Engineer: A lone cysteine sits among the leucines and alanines of this helical site on FlgN, a flagellar protein from Sphingomonadales.

The target is: MSTTHETIAGQVGTLLHKLEMLIDEAVSCGAELTAALPRARVEAKLPAVVGQHSLDTLSEAVQSLVAARRQTVATHKHLDKVRELMGLPVISFGEESPKPDDKVFTTGAARTDHLRIAA

The starting binder, a 66-residue minibinder, is: MKEEREIMIEKLKKVLRFMDDNEEELNEAVKEAAGGDPEIEEIGYTGLDNVHDKIEEALEALEAEQ

A model of the two together, with the target as the first chain:
Amino acid sequence: MSTTHETIAGQVGTLLHKLEMLIDEAVSCGAELTAALPRARVEAKLPAVVGQHSLDTLSEAVQSLVAARRQTVATHKHLDKVRELMGLPVISFGEESPKPDDKVFTTGAARTDHLRIAA
Amino acid sequence: MKEEREIMIEKLKKVLRFMDDNEEELNEAVKEAAGGDPEIEEIGYTGLDNVHDKIEEALEALEAEQ
Repeated sequence: MSTTHETIAGQVGTLLHKLEMLIDEAVSCGAELTAALPRARVEAKLPAVVGQHSLDTLSEAVQSLVAARRQTVATHKHLDKVRELMGLPVISFGEESPKPDDKVFTTGAARTDHLRIAA
Repeated sequence: MKEEREIMIEKLKKVLRFMDDNEEELNEAVKEAAGGDPEIEEIGYTGLDNVHDKIEEALEALEAEQ
């Protein structure tokens, strides 16, 4: 139908993948900080009350960040469903049918799951 | 700890800048990908708005200590 339609669908996937990557970088940072705060308190031999406010605000931030991640994944899934319903291929330029995996893994017949290509 | 918190703040701001810098492109791409399905189009727009809102909430929570 339209090459423009396929190009836009690929662009959405690229932008959402970047967004997902940036969110996961923040999630990872939040997780590291969440682990570091109580460890630093114990190592400094400080009372447990030390850093409680920081843990509370960090916990709220991480929770919101994970909710953002959940929404991003849900949005990506719904848009992929539309692409599937419209019959658009996941690959806009070539075909996924030849399975780039066997070309990427052309170290001979190292991948046995590709030995039985019936078609 | 204060420097590590600042790093997280900067990563959250990077997410917001990415979404803001690409807002029209993201919205246009959502509209085109929805293919005339108004339910999917609305889900896409609302989903992106919700992501942005949640990142802002995370940022506000961290910045409340400053």

How should I read the results?

Analyst: Every structure and effect here is a model's prediction, plausible but untested by experiment. Each trial is compared with the parent, the best design up to that point.

Engineer: The first trial is Val51→Leu, in the binder's second helix. The valine rests against the target's Ala68, Gln71 and Thr72. What happens?

Analyst: A large predicted loss, and the model cannot place the binder reliably. Leucine reaches farther than valine, which may be too far for this spot.

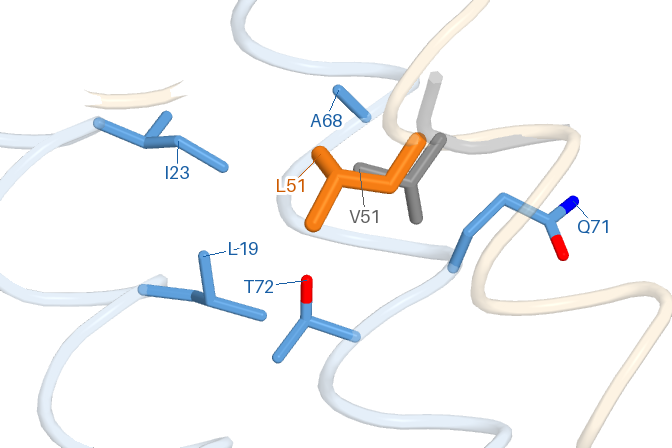
Val51→Leu near the target's Ala68, Gln71 and Thr72, with the old side chain gray, the new one orange and target residues blue. In every panel, a dashed line is a polar contact in that particular model; the discussion ignores those that don't recur across predictions.

Engineer: What about Ala33→Asn, in the first helix? The alanine just grazes the target's Leu79, Val82 and Met86.

Analyst: It is inferior by the score, with an uncertain pose. A polar amide probably suits those greasy neighbors poorly, and asparagine is a weaker helix former.

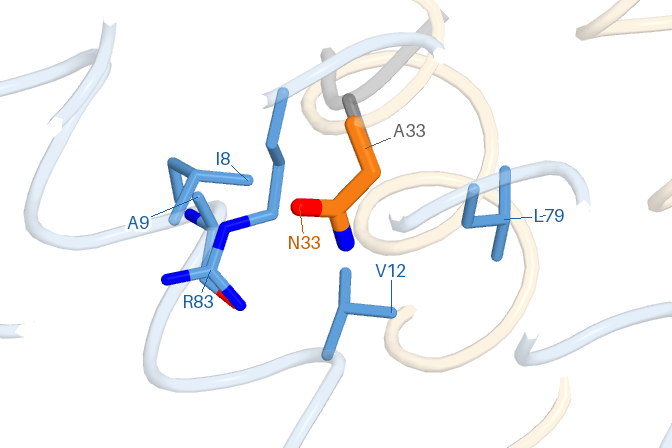
Ala33→Asn, overlaid on the parent's pose, near the target's Val12, Leu79 and Arg83.

Engineer: The binder's Lys11 lies along the target's Glu25, Ala26 and that cysteine, Cys29. How does Lys11→Arg fare?

Analyst: The calculation disfavors it and finds no dependable pose. The charge is unchanged, so the broader tip of arginine may be the difficulty.

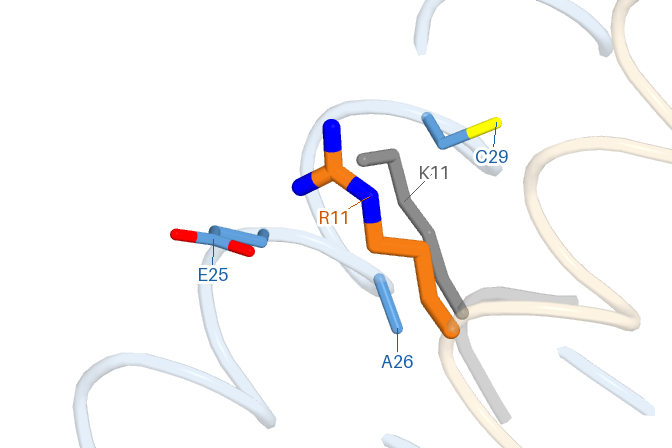
Lys11→Arg, overlaid on the parent's pose, beside the target's Glu25, Ala26 and Cys29.

Engineer: And Glu32→Ala, where the glutamate leans on the target's Ile8?

Analyst: A predicted gain, so this becomes the parent. Alanine keeps the Ile8 contact. It likely helps by removing a charge beside a hydrophobic side chain while supporting the helix.

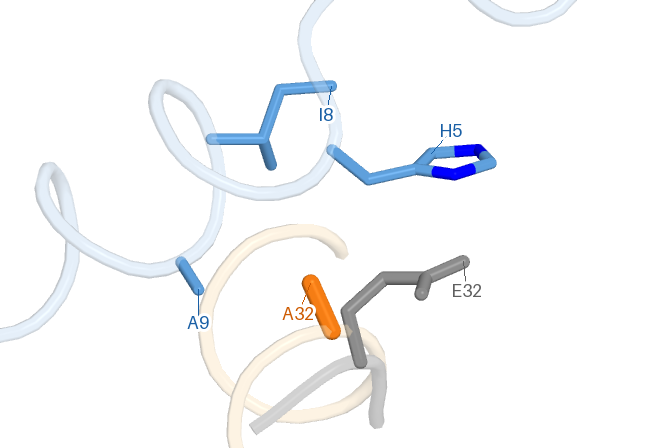
Glu32→Ala near the target's His5, Ile8 and Ala9.

Engineer: Next is Phe18→Leu. The binder's ring sits among the target's Leu15, Lys18, Leu19 and Leu22.

Analyst: That is far inferior by the score, and the placement is unreliable. Leucine is also hydrophobic, so the patch seems to want a ring's size or flat face.

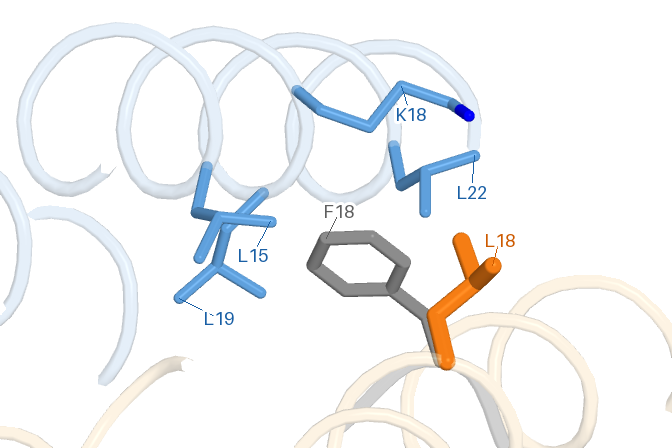
Phe18→Leu, overlaid on the parent's pose, among the target's Leu15, Lys18, Leu19 and Leu22.

Engineer: What does Val51→Met do? In this parent the valine touches the target's Gln71 and Thr72.

Analyst: It is strongly disfavored, with no trustworthy pose. Flexible methionine fares as leucine does, suggesting that this position needs a short side chain.

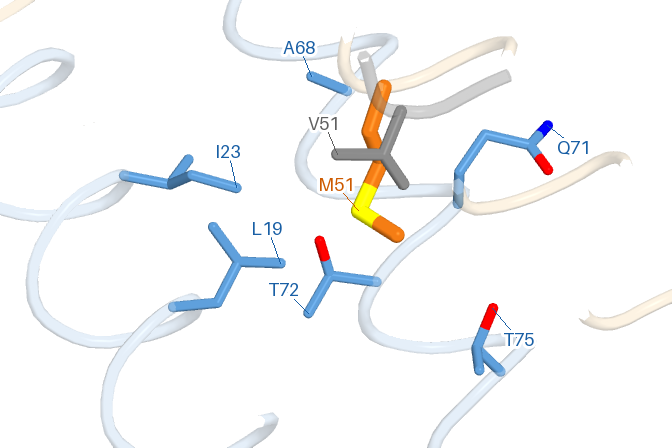
Val51→Met near the target's Ala68, Gln71, Thr72 and Thr75.

Engineer: The binder's Ala58, in the second helix, faces the target's Ala61. What about Ala58→Arg?

Analyst: The predicted loss is large and the pose doubtful. Facing alanines imply closely spaced helices, with little room for a long, charged residue.

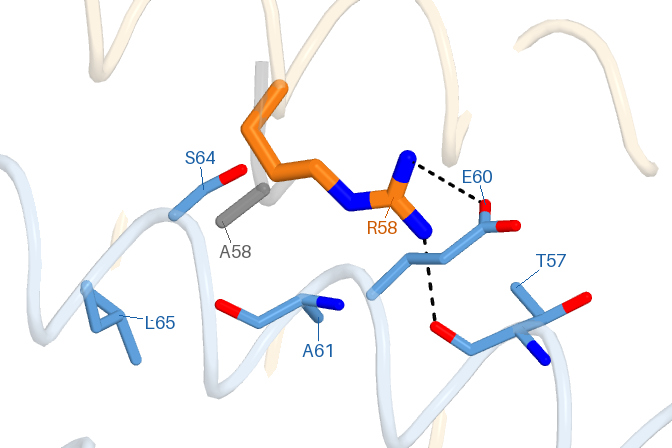
Ala58→Arg near the target's Thr57, Ala61 and Ser64.

Engineer: Suppose Ala58→Gly comes with Leu62→Phe. Both old residues touch the target's Ala61, and the leucine also meets its Leu58.

Analyst: The pair is inferior by the score. Phenylalanine adds the target's Leu33 and Thr57, but glycine only skims its Ala61 and Ser64. The binder's Met8 also loses the target's Leu58. The ring may displace a neighbor, or glycine may loosen the helix; the trial cannot separate them.

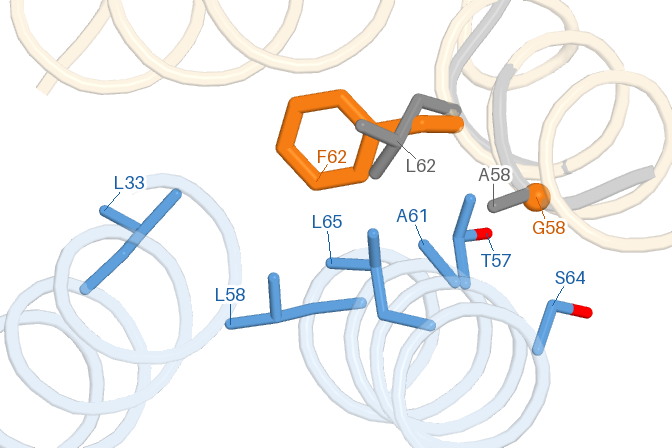
Ala58→Gly and Leu62→Phe near the target's Leu33, Thr57, Leu58 and Ala61.

Engineer: Near the binder's end, Glu65 touches the target's His53 and hydrogen-bonds to its Ser54. How about Glu65→Val?

Analyst: It is disfavored by the calculation. Valine reaches only the target's Thr57, and the binder's Met1 leaves the target's Ala36. Giving up the hydrogen bond at this polar edge is a plausible cause.

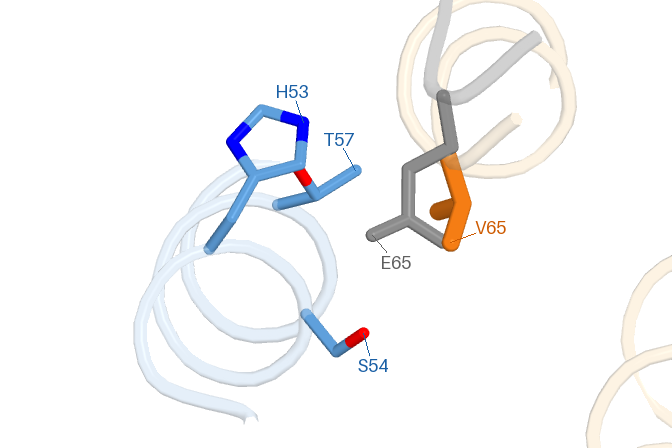
Glu65→Val beside the target's His53, Ser54 and Thr57.

Engineer: Now take Arg5→Glu with Ala32→Ser. The arginine brushes the target's Leu33 and Ser54, while the alanine sits against its Ile8.

Analyst: Together they bring a large predicted loss. Both new residues keep those contacts, while the binder's Glu4 gains the target's Leu33 and its Met1 loses the target's Ala36. Those small shifts hardly explain the result. Either the charge reversal or a hydroxyl beside Ile8 could contribute.

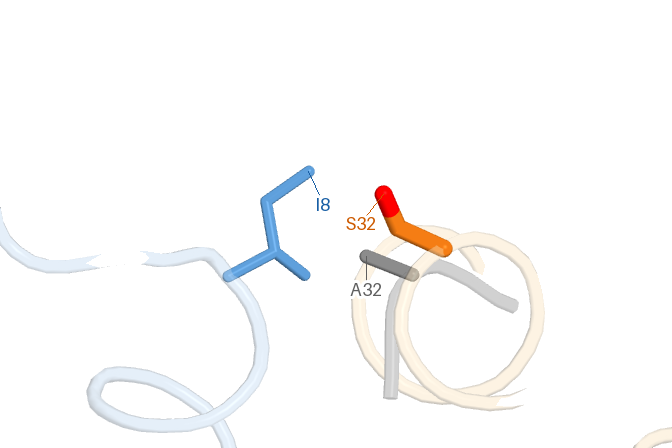
Ala32→Ser beside the target's Ile8, with the old binder overlaid on the new pose.

Engineer: What of Ala34→Trp with Lys54→Trp? The alanine is at the fringe of the target's Val82 and Met86, and the lysine lies over its Ala67 and Ala68.

Analyst: The variant is inferior by the score. Trp34 meets the target's Thr75 and His78, and Trp54 adds its Ser64 and Gln71. However, the binder's Ala32, Ile40 and Ile43 lose the target's Ile8, Val82 and His78, respectively. The added bulk may pry that end of the interface apart.

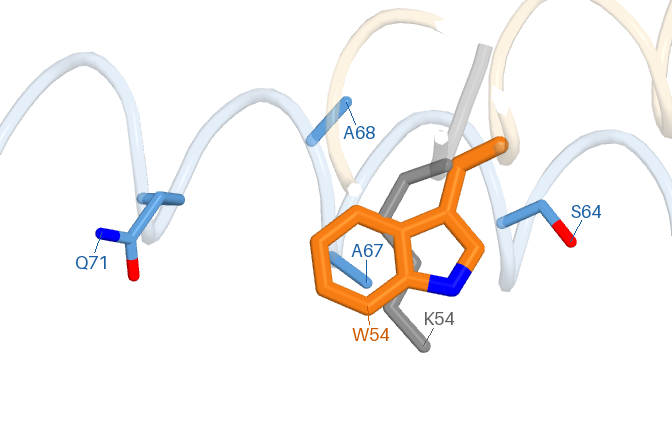
Lys54→Trp over the target's Ser64, Ala67, Ala68 and Gln71.

Engineer: And Ile55→Phe, where the isoleucine contacts the target's Ala68?

Analyst: A predicted loss. The ring adds the target's Ile23 and Leu65, and the binder's Glu65 gains a hydrogen bond to the target's His53. But the binder's Val15 loses Ile23, so the ring may crowd space that is already served.

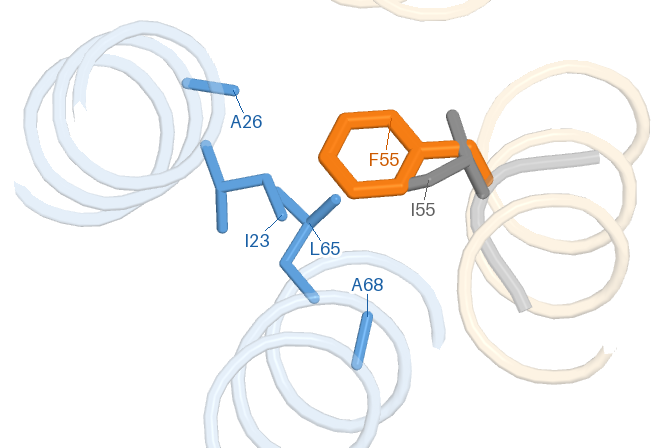
Ile55→Phe among the target's Ile23, Ala26, Leu65 and Ala68.

Engineer: Consider Lys11→Asn with Leu12→Phe. The lysine runs along the target's Glu25, Ala26 and Cys29, and the leucine touches its Leu65.

Analyst: The calculation strongly disfavors them and leaves the pose unresolved. Asparagine lacks lysine's long carbon stem and phenylalanine may overfill its space, but neither is tested alone.

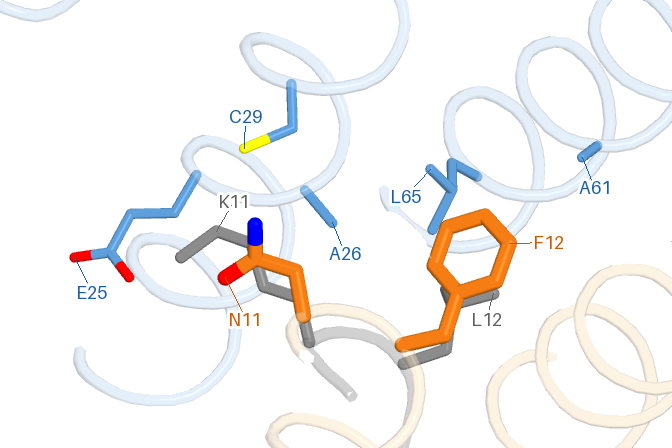
Lys11→Asn and Leu12→Phe near the target's Glu25, Ala26, Cys29 and Leu65.

Engineer: In this parent, the binder's Ala33 nestles against the target's Leu79 and Arg83. What does Ala33→Gly do?

Analyst: It is far inferior by the score. Glycine scarcely reaches the target's Leu79 and Val82, and the binder's Ala32 and Glu65 lose their packing against the target's Ile8 and Ser54. Taken with asparagine, this suggests that alanine supplies both a small nonpolar contact and helix stability.

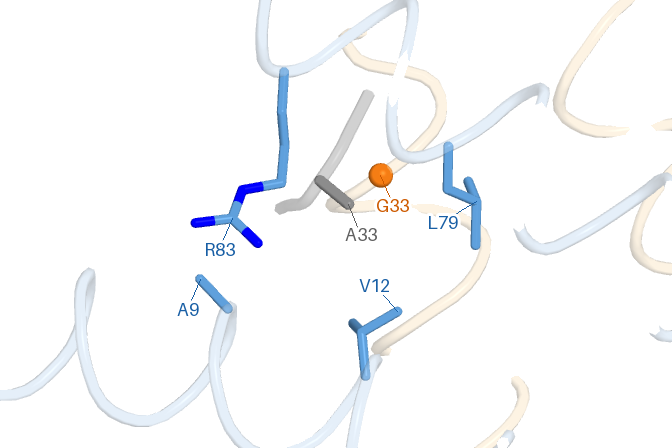
Ala33→Gly near the target's Val12, Leu79 and Arg83.

Engineer: What about Met8→Phe, in the first helix? The methionine touches the target's Cys29, Gly30 and Leu58.

Analyst: It is favored by the calculation and becomes the parent. The ring keeps those partners and adds the target's Ala26, Leu33, Val62 and Leu65, though the binder's Lys11 loses the target's Glu25. Gly30 has no side chain, which probably leaves a hollow between target helices that phenylalanine fills better.

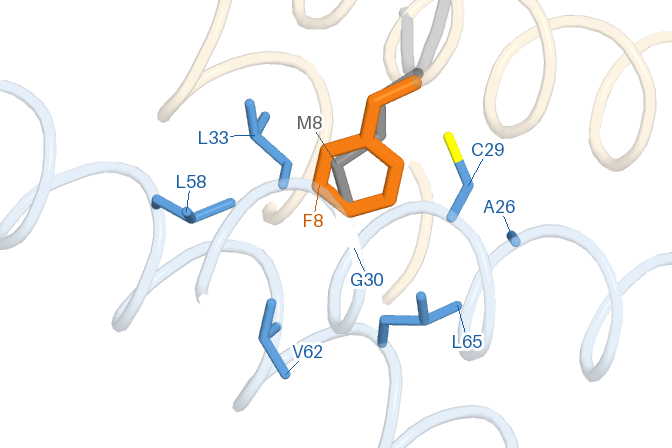
Met8→Phe among the target's Cys29, Gly30, Leu33, Leu58, Val62 and Leu65.

Engineer: Then comes Phe8→Ala with Ala33→Gly. The ring occupies that hollow, and the alanine touches the target's Leu79.

Analyst: A large predicted loss. Ala8 retains only the target's Cys29, and Gly33 makes glancing contacts. Some packing appears elsewhere, but the binder's Arg5 loses a hydrogen bond to the target's Thr57. Emptying the hollow probably hurts, although the glycine edit is costly by itself in the previous parent.

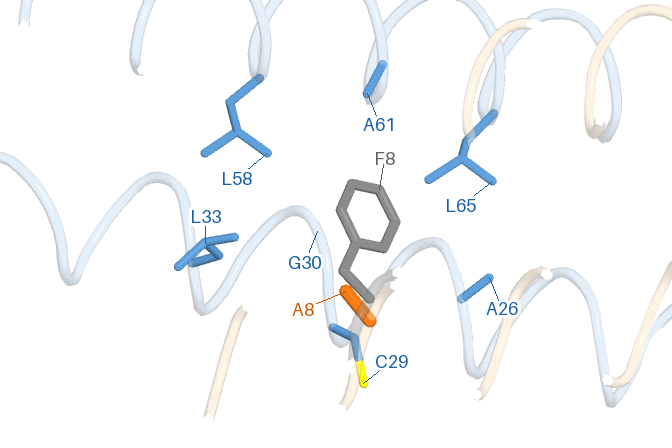
Phe8→Ala near the target's Cys29, Gly30, Leu33 and Leu58.

Engineer: How about Phe18→Tyr with Ala61→Leu? The ring lies among the target's Leu15, Lys18, Leu19 and Leu22, and the binder's Ala61 faces the target's own Ala61.

Analyst: This pair is superior by the score and is carried forward. Tyrosine keeps the ring's packing on Lys18, Leu19 and Leu22 and hydrogen-bonds to the backbone of Leu15. Leucine adds the target's Glu60. The target's Thr57 gains contact with the binder's Glu65 but loses its bond to Arg5. Either the new hydrogen bond or the wider packing could explain the gain.

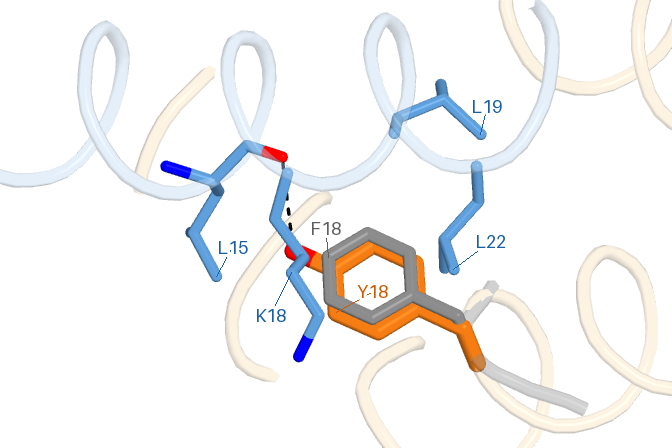
Phe18→Tyr among the target's Leu15, Lys18, Leu19 and Leu22.

Engineer: And Leu48→Met with Asn50→Ser, in the second helix? The leucine lightly touches the target's Leu16, Leu19 and Thr75, while the asparagine hydrogen-bonds to its Gln71.

Analyst: They are disfavored by the calculation. Methionine settles more firmly against the same residues, and serine still touches Gln71 but forms no hydrogen bond. That missing bond may outweigh the extra packing, though the edits are not isolated.

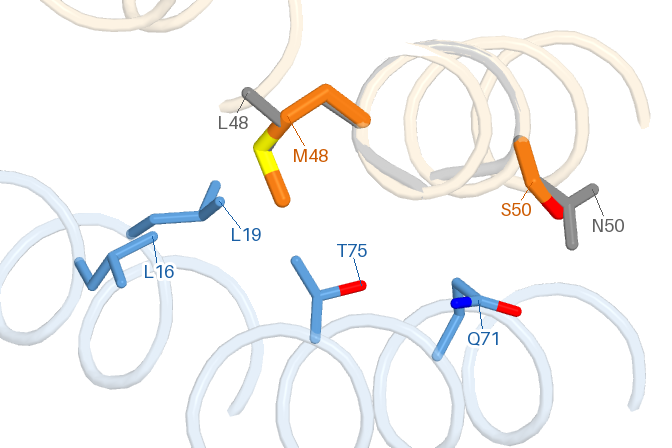
Leu48→Met and Asn50→Ser near the target's Leu16, Leu19, Gln71 and Thr75.

Engineer: Which design comes out best overall?

Analyst: The one carrying Glu32→Ala, Met8→Phe, Phe18→Tyr and Ala61→Leu. It is far superior to the start by the score, and its interface is predicted with confidence.

Its sequence is: MKEEREIFIEKLKKVLRYMDDNEEELNEAVKAAAGGDPEIEEIGYTGLDNVHDKIEEALELLEAEQ

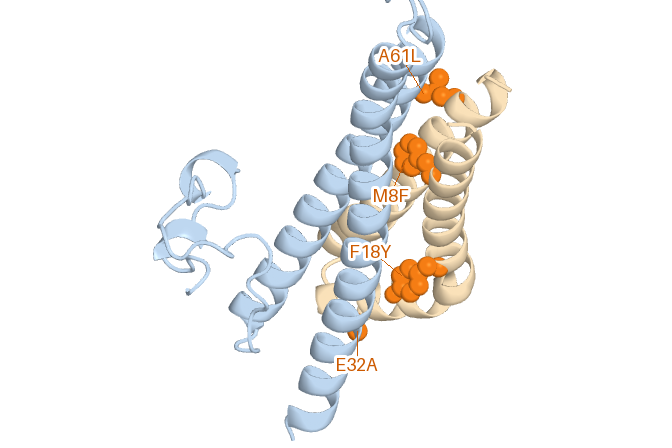
The final complex, with the target pale blue, the binder pale orange and side chains that differ from the start as orange spheres.

Engineer: So what does this target want from a binder?

Analyst: The predictions favor aromatic rings at binder positions 8 and 18: phenylalanine in the hollow by the target's Cys29 and Gly30, and a ring against its Leu19 and Leu22, with tyrosine accepted alongside Leu61. Where the helices seem to pass closely, they favor compact nonpolar residues: the binder's Ala32, Ala33, Val51 and Ala58. They also favor keeping its Lys11 and Ile55, and polar partners for the target's Gln71 and Ser54, supplied by Asn50 and Glu65.

They argue against glycine at binder position 33, longer side chains at 51 and 58, and bulk that gains contacts at its neighbors' expense. A larger residue appears to pay only where the target leaves room for it.